Client: My target is a rhodanese-like domain-containing protein from Pseudomonas: MSERTFIQPNELKALMAHKEMLTIIDVRSPEEFAVGHVEGAINIPADHLQSHASQLAPGGTIVTVCNFGGQRSCGAADLLQASGFADVRPLSGGVKDWQAE

My starting antibody Fv is: VH: QVQLVQSGGGVVQPRRSLRLSCAASGFTFSDYNMHWVRQAPGKGLEWVAVIIYDGSYKYYADSVKGRFTVSRDNSKNTLYLQMNSLRAEDTSVYYCARWPGFYNGLRDEERLKATWGQGTLVTVSS VL: QPVLTQPPSASGSPGQRVTISCSGSSSDFGSSYFNWYQQLPGTAPKLLIYSNNYRPSGVPDRFSGSKSGTSASLAISGLQSEDEAVYYCAAKVNPLSITWVFGGGTKLTVL

Structure prediction before any mutation:
């Protein structure tokens, strides 16, 4: 598998500090989201993501987030890329790495 | 309507200073990063500086670092460029600009617009 | 200083398709996305394309953008006489500092 383009926590912090054309989508369940999430993230569970794609701001960077940067966030990134979003990257290490900082 | 109205240009001698102003209206100025771009006569565009939405970070092209300072007053919806130690090669039309910007929001067509000021000529001449 | 390279000129006849290229080093621009600007004589630039291929409201759909690696392209289909202008690409160089570079511009002549 070719290297997927992940966004690293320090890169995401820089975009968040600059508010640089950024949408953070947490694709976990609402219950998981409520326990703790990346500040400012929008919760759209992975199985609802396709029906919400047209409501997302076009352009910039979309960051998909799950617990560990695994299947749900990578699959969500693939889905959004197939829907026409040019720069969609899962957060490396997910919420768990983000919260351990 | 989104507008950027510029002022403060003119003719100045080398090594002197000048401050440009850019007054914003029709949008929430404090939500947007703002840019300065210049164009020397008969030449292409050169990016000069950016200041982020709350003024906490400022970045400059190498050609102006240490001489120019970008600033903003969000209470007055105004962007500034302080140009010190001016050189002949700083002669340009200076534009302020707002480019598309959004942050963790749903699609909003007003945030996807770009606006440039009308341009202000600065001539640095002996 | 990072550089974006564009051809200095391009031309086409009305109704034709013209493509304008923009390229830079992979170390400076490999993960960047590109904007395109149109500048008519004596006027401020106008945004045509942002984030590689997104078109702002009010820009005709005959303008399109794409990116492959560190190369970006602006395509103009159905060329019209009012498309005669200078076209600039621009890209962010360093996301941690959010700095930008413009290409040298391409003067499009409509024959």
């Amino acid at each position: 598998m070719s290297e997927r383009t992940f966004i690293q926590p320090n890169e995401l912090k820089a975009l968040m500090a600059h508010k640089e054309m950024l949408t953070i989508i947490d694709v976990r369940s609402p219950e998981e989201f409520a326990v703790g999430h990346v500040e400012g993230a929008i919760n759209i569970p992975a199985d609802h993501l396709q029906s919400h794609a047209s409501q997302l701001a076009p352009g910039g960077t979309i960051v998909t987030v799950c617990n560990f940067g695994g299947q749900r966030s990578c699959g969500a990134a693939d889905l959004l890329q197939a829907s026409g979003f040019a720069d969609v990257r899962p957060l490396s290490g997910g919420v768990k790495d983000w919260q351990a900082e | 309507q989104v507008q950027l109205v510029q002022s403060g240009g003119g003719v100045v001698q080398p090594r002197r200073s000048l401050r440009l102003s850019c007054a914003a209206s029709g949008f929430t100025f404090s939500d947007y990063n703002m840019h300065w771009v210049r164009q020397a006569p008969g030449k292409g565009l050169e990016w000069v500086a950016v200041i982020i939405y709350d003024g906490s970070y400022k970045y400059y092209a190498d050609s102006v670092k240490g001489r120019f300072t970008v600033s903003r007053d969000n209470s007055k919806n105004t962007l500034y460029l302080q140009m010190n130690s001016l050189r002949a090669e700083d002669t340009s039309v200076y534009y302020c600009a707002r480019w598309p910007g959004f942050y963790n929001g749903l699609r909003d067509e007003e945030r996807l617009k770009a606006t440039w000021g009308q341009g202000t000529l600065v001539t640095v001449s002996s | 200083q990072p550089v974006l390279t564009q051809p200095p000129s391009a031309s086409g006849s009305p109704g034709q398709r013209v493509t304008i290229s923009c390229s830079g080093s992979s170390s400076d621009f490999g993960s960047s996305y590109f904007n395109w600007y149109q500048q008519l004589p004596g006027t401020a630039p106008k945004l045509l394309i942002y984030s590689n291929n997104y078109r702002p409201s009010g820009v005709p759909d005959r303008f399109s953008g794409s990116k492959s690696g560190t190369s970006a392209s602006l395509a103009i289909s159905g060329l019209q006489s009012e498309d005669e202008a200078v076209y600039y690409c621009a890209a962010k160089v360093n996301p941690l500092s959010i700095t930008w570079v413009f290409g040298g511009g391409t003067k499009l002549t409509v024959l």

Where does it sit?

Consultant: Mainly on two target stretches, Ala14 to Ile24 and Gln55 to Gly60. Nothing here is measured; all structures and binding effects are model predictions. Numbering is sequential along each chain, and residues without a VH or VL label are the target's. Each variant builds on the best design so far, the template.

Client: VH Arg107 makes a backbone hydrogen bond with Gln55, and both it and VH Leu112 touch Pro58. What would you expect VH Arg107→Lys with VH Leu112→Trp to do to binding?

Consultant: Probably weaken it. The lysine adds a bond to Ser54 and the tryptophan reaches Ala57, but hydrogen bonds to Leu22 and Gly60 disappear elsewhere. Neither replacement can be blamed alone.

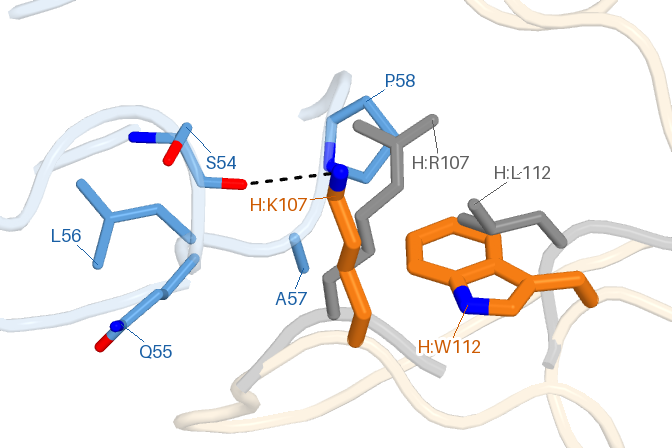
VH Arg107→Lys and VH Leu112→Trp beside Ser54 to Pro58, with old side chains gray, new ones orange and target residues blue. Each close-up shows one of several predicted models, with close polar atoms joined by dashes; a bond that most other predictions lack is treated as absent in the text.

Client: VH Phe102 lies against Met21, Leu22 and Ala57 to Gly59, pairing backbones with the first two. Is VH Phe102→Arg likely to strengthen binding?

Consultant: No, it probably weakens it greatly. Arginine only grazes Lys19 and Glu20, and VH Asn104 loses its bonds to Leu22 and Ile24. A charge seems ill suited to this largely nonpolar patch.

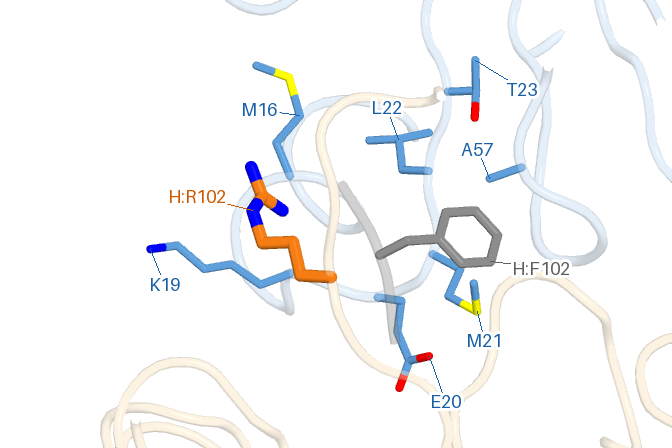
VH Phe102→Arg near Lys19 to Thr23 and Ala57.

Client: VL Asn52 brushes Ala86, and VL Leu96 rests on Ala14. Does VL Asn52→Glu with VL Leu96→Tyr sacrifice binding strength?

Consultant: No, predicted strength improves, and this becomes the template. The glutamate still only brushes Ala86, while the tyrosine lies against Asn10 and Glu11. Its larger ring may cover that helix better, though this pair cannot apportion credit.

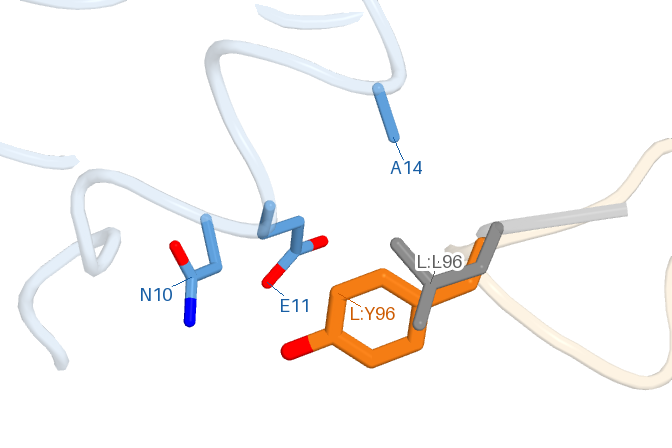
VL Leu96→Tyr beside Asn10, Glu11 and Ala14.

Client: Could reverting that tyrosine on Asn10 and Glu11, VL Tyr96→Leu, give a tighter hold?

Consultant: No, a looser hold is predicted. Leucine touches only Glu11, and VL Pro95 loses its contact there. Since VL Glu52 stays, the tyrosine itself appears to help, probably through its longer reach.

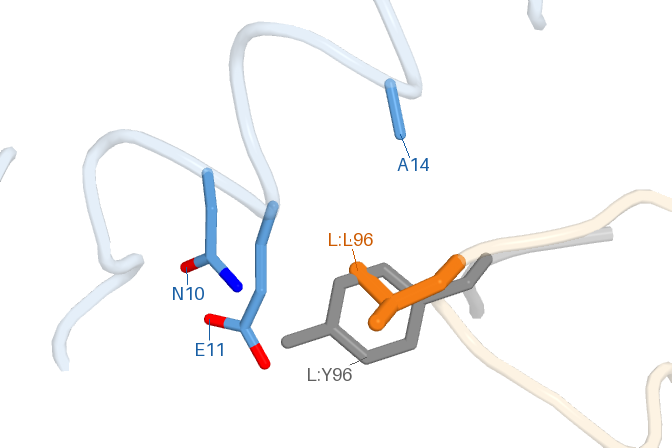
VL Tyr96→Leu beside Asn10, Glu11 and Ala14.

Client: I only have budget for variants that improve binding. VH Leu106 skims Gln55, Leu56 and Ala57. Does VH Leu106→Val qualify?

Consultant: It doesn't; predicted binding goes down. The shorter valine skims only Gln55 and Ala57, but such faint contacts hardly explain the drop.

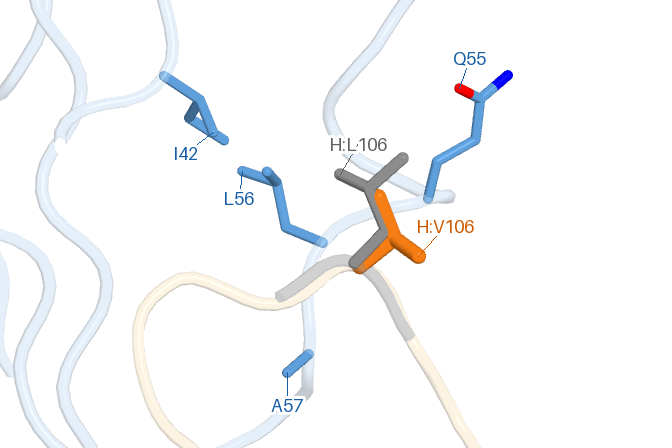
VH Leu106→Val near Ile42 and Gln55 to Ala57.

Client: VL Tyr54 covers Pro58, Gly59 and Phe85 and hydrogen-bonds to the Ala86 backbone. What would you expect from VL Tyr54→Lys?

Consultant: Probably weaker binding. Lysine bonds to the Pro58 and Gly84 backbones but leaves Gly59 and Phe85, and VL Tyr50 loses its bond to Pro58. A broad ring seems to fit these loops better than a flexible chain.

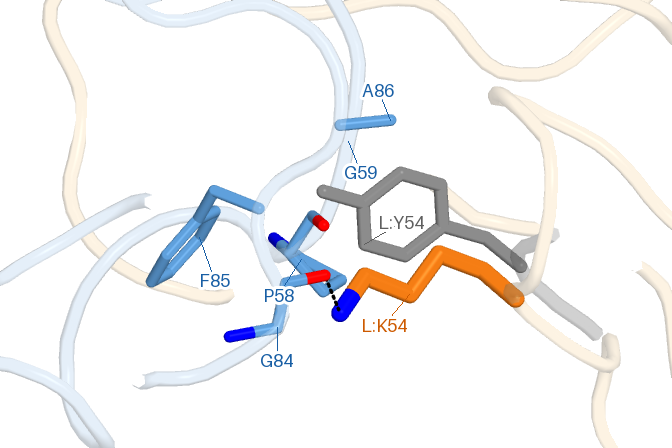
VL Tyr54→Lys beside Pro58, Gly59 and Gly84 to Ala86.

Client: VH Tyr53 leans on His18 and Lys19. Is VH Tyr53→Asp likely to strengthen binding?

Consultant: No, it probably weakens it sharply. Aspartate forms a salt bridge with Lys19 but gives up His18, and VL contacts with Ala86 vanish. The charge pair apparently cannot repay the lost aromatic packing.

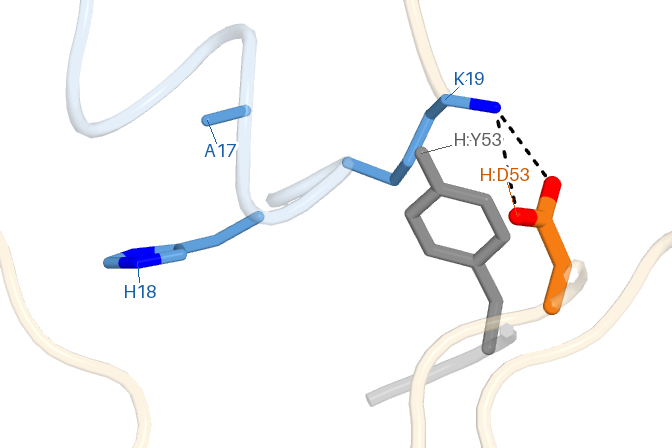
VH Tyr53→Asp beside Ala17, His18 and Lys19.

Client: VH Tyr59 touches and hydrogen-bonds to His18, while VH Phe102 spans Met21, Leu22 and Ala57 to Gly59. Does VH Tyr59→Asn with VH Phe102→Val sacrifice strength?

Consultant: Yes, a large loss is predicted. The asparagine has no stable contact, and valine keeps only Met21, Ala57 and the Leu22 backbone bond. VH Asn104 also loses Leu22 and Ile24. Both smaller side chains may leave gaps, but their effects cannot be separated.

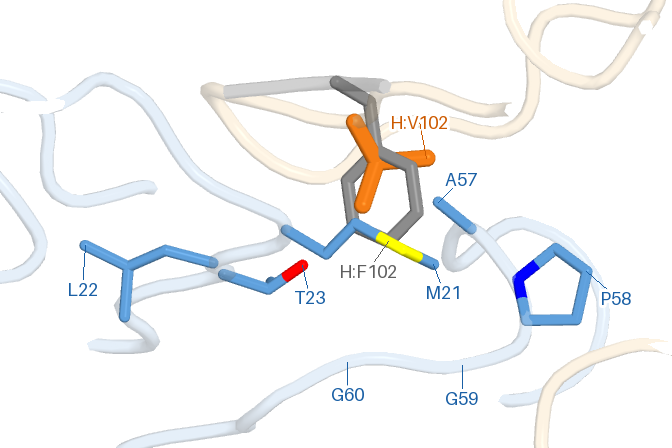
VH Phe102→Val among Met21 to Thr23 and Ala57 to Gly60.

Client: VH Gly105 is just within reach of Thr23, Ile42 and Ala57. Could VH Gly105→Ile give a tighter hold?

Consultant: Yes, the modelled hold is tighter, and this becomes the template. Isoleucine meets the same residues just as lightly, so contacts don't explain the gain. It might restrain the loop, which glycine leaves flexible.

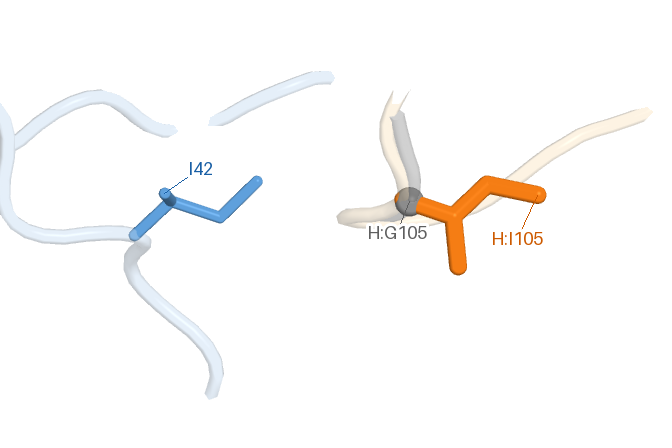
VH Gly105→Ile near Ile42.

Client: VH Gly101 grazes Met21, and VH Leu106 grazes Ile42 and Gln55 to Ala57. Does VH Gly101→Tyr with VH Leu106→Tyr qualify for my budget?

Consultant: It doesn't; computed binding falls. VH Tyr101 touches and bonds to Lys19, and VH Tyr106 meets Ile42, Ile44 and Gln55. However, existing bonds to Glu20 and Met21 are lost, suggesting that one or both rings displace their neighbours.

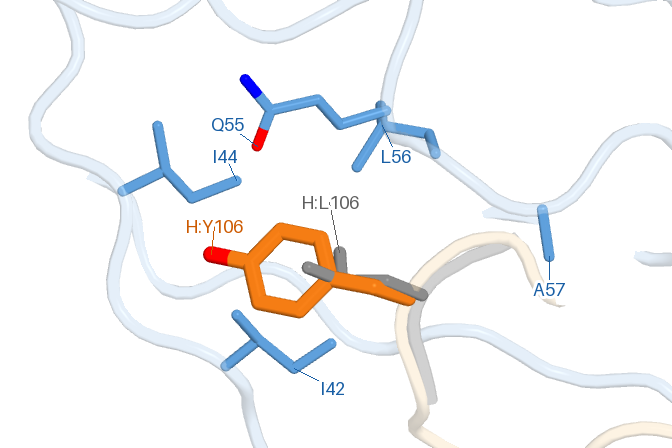
VH Leu106→Tyr near Ile42, Ile44 and Gln55.

Client: VL Tyr33 sits against Ala86 and Asp87. What would you expect VL Tyr33→His to do to binding, if anything?

Consultant: Probably nothing, so the template stays. Histidine touches Gly60, Thr61 and Asp87 and hydrogen-bonds to the last, plausibly an even trade.

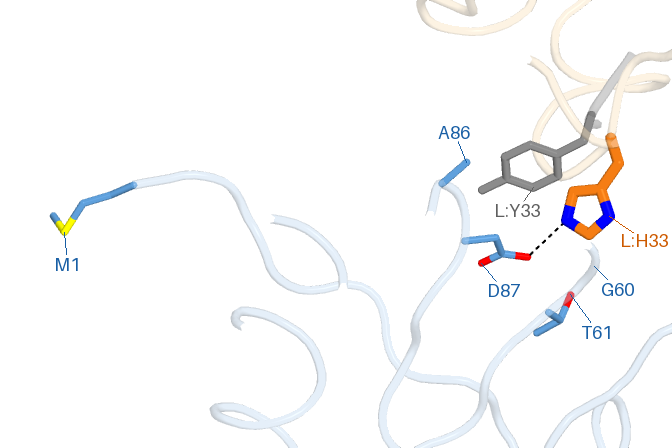
VL Tyr33→His near Gly60, Thr61, Ala86 and Asp87.

Client: VH Tyr103 contacts Met16, Lys19 and Leu22. VL Ser51 touches Gly59 and bonds to the Gly60 backbone. Is VH Tyr103→Lys with VL Ser51→Glu likely to strengthen binding?

Consultant: No, it probably weakens it severely. The complex cannot be placed reliably, so new contacts are unknown. Lysine could repel Lys19, or glutamate could crowd the glycine loop, but both are guesses.

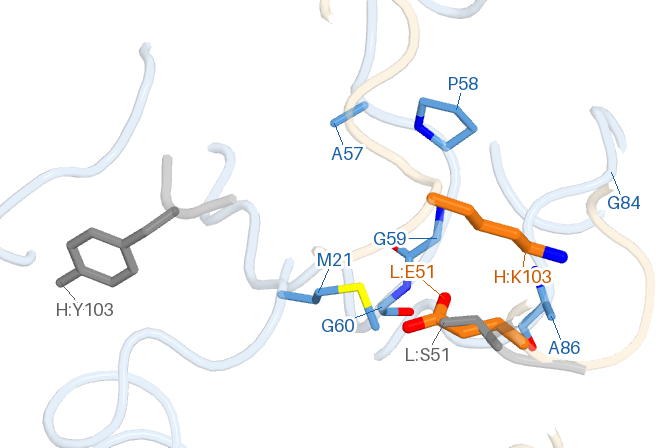
VH Tyr103→Lys and VL Ser51→Glu laid onto the template's pose, near Met21 and Ala57 to Gly60.

Client: VL Lys92 forms a salt bridge with Glu20. Does VL Lys92→Tyr sacrifice strength?

Consultant: Yes, predicted strength drops steeply, and no trustworthy arrangement emerges. Neutral tyrosine cannot supply that salt bridge, which may be the cause, as may its bulk.

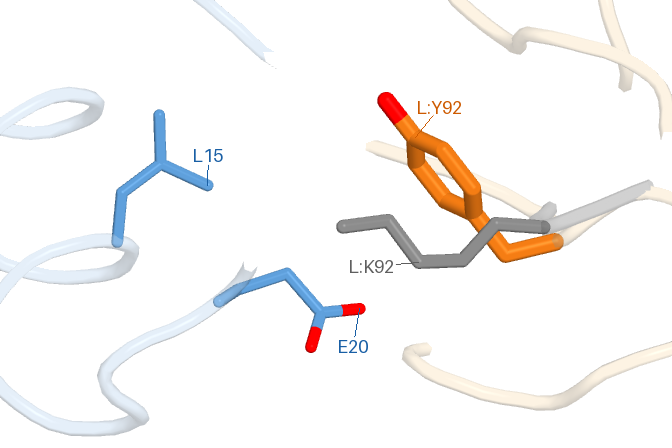
VL Lys92→Tyr laid onto the template's pose, near Leu15 and Glu20.

Client: VH Asn104 pairs backbones with Leu22, and its side chain bonds to the Ile24 and Gly40 backbones. Could VH Asn104→Leu tighten the hold?

Consultant: No, a much looser hold is expected. Leucine keeps the backbone pairing and touches all three, but its side chain cannot hydrogen-bond. VH Phe102 also loses both backbone bonds. The amide probably anchors this loop.

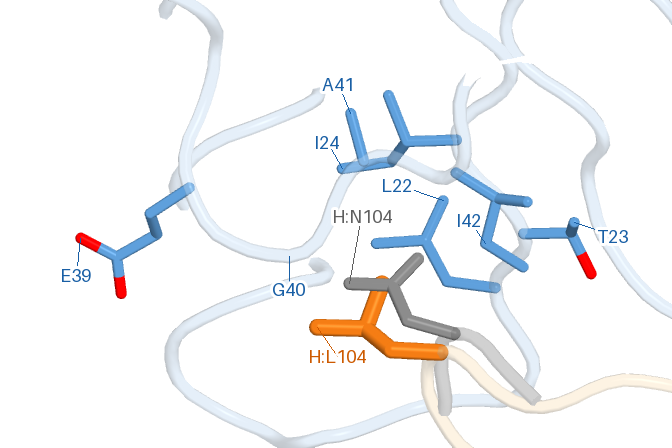
VH Asn104→Leu among Leu22 to Ile24 and Glu39 to Ile42.

Client: In this template, VH Phe102 contacts Met21 and Ala57 to Gly59 and pairs backbones with Met21 and Leu22. Does VH Phe102→Arg qualify for my budget here?

Consultant: It doesn't; predicted binding falls a long way. Arginine merely skirts Lys19 to Leu22, and VH Asn33 loses its bond to Glu20. The ring appears just as necessary with VH Ile105 present.

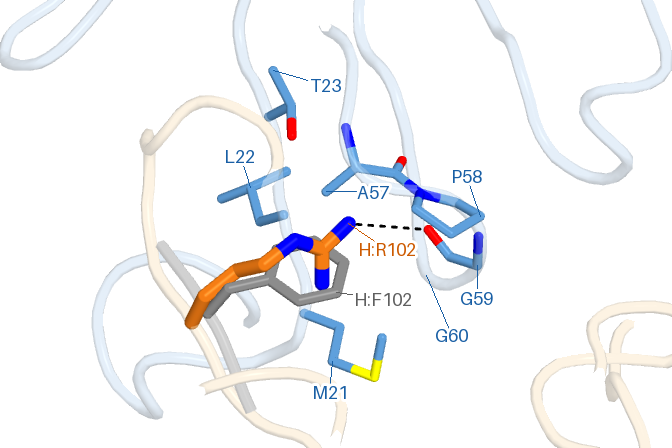
VH Phe102→Arg among Met21 to Thr23 and Ala57 to Gly60.

Client: VH Tyr103 nestles against Met16, Lys19 and Leu22. What would you expect from VH Tyr103→Phe?

Consultant: Probably weaker binding. Phenylalanine keeps all three partners, so the hydroxyl seems to matter in a way the contacts don't reveal.

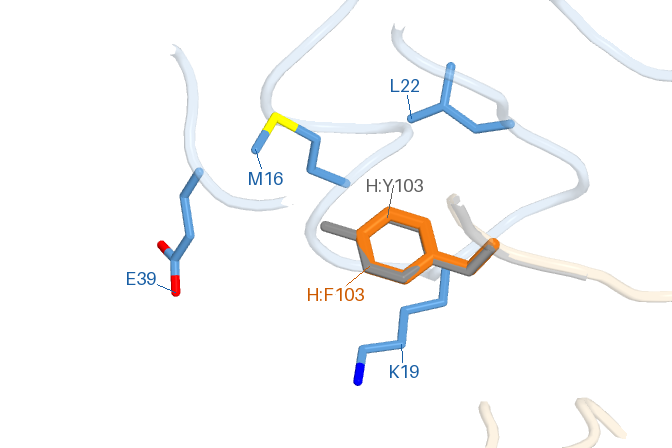
VH Tyr103→Phe near Met16, Lys19, Leu22 and Glu39.

Client: Which design is best overall?

Consultant: The one carrying VH Gly105→Ile, VL Asn52→Glu and VL Leu96→Tyr. It is predicted to bind far better than the start, with a confidently modelled interface: VH: QVQLVQSGGGVVQPRRSLRLSCAASGFTFSDYNMHWVRQAPGKGLEWVAVIIYDGSYKYYADSVKGRFTVSRDNSKNTLYLQMNSLRAEDTSVYYCARWPGFYNILRDEERLKATWGQGTLVTVSS VL: QPVLTQPPSASGSPGQRVTISCSGSSSDFGSSYFNWYQQLPGTAPKLLIYSENYRPSGVPDRFSGSKSGTSASLAISGLQSEDEAVYYCAAKVNPYSITWVFGGGTKLTVL

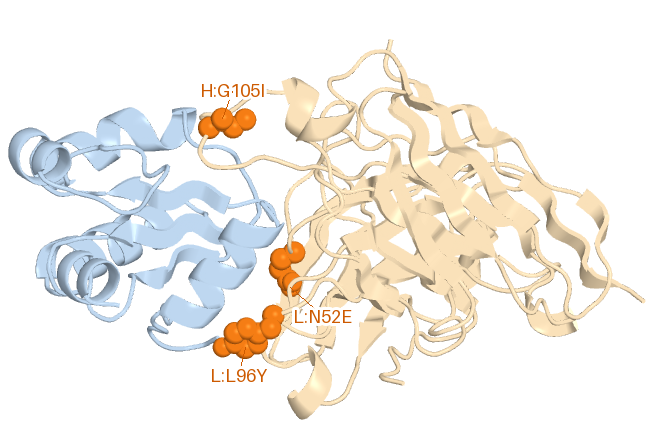
The final complex, with the target pale blue, the binder pale orange and replaced side chains as orange spheres.

Client: What does this target want from a binder?

Consultant: The predictions favor a central VH loop that pairs backbones with Met21 and Leu22. It presents a nonpolar ring at VH Phe102, a hydroxyl-bearing ring at VH Tyr103, and an amide at VH Asn104 to bond with the target's backbone. Around it, they favor VH Tyr53 and probably VH Tyr59 on His18, VL Tyr54 over Pro58 and Gly59, and a positive VL Lys92 facing Glu20. The predicted gains come from the margins, through VL Tyr96 and VH Ile105, while VL position 33 accepts tyrosine or histidine.

They argue against trading interface rings for charges, removing the amide or salt bridge, shortening VH Leu106, and adding bulk that gains contacts at the expense of existing hydrogen bonds.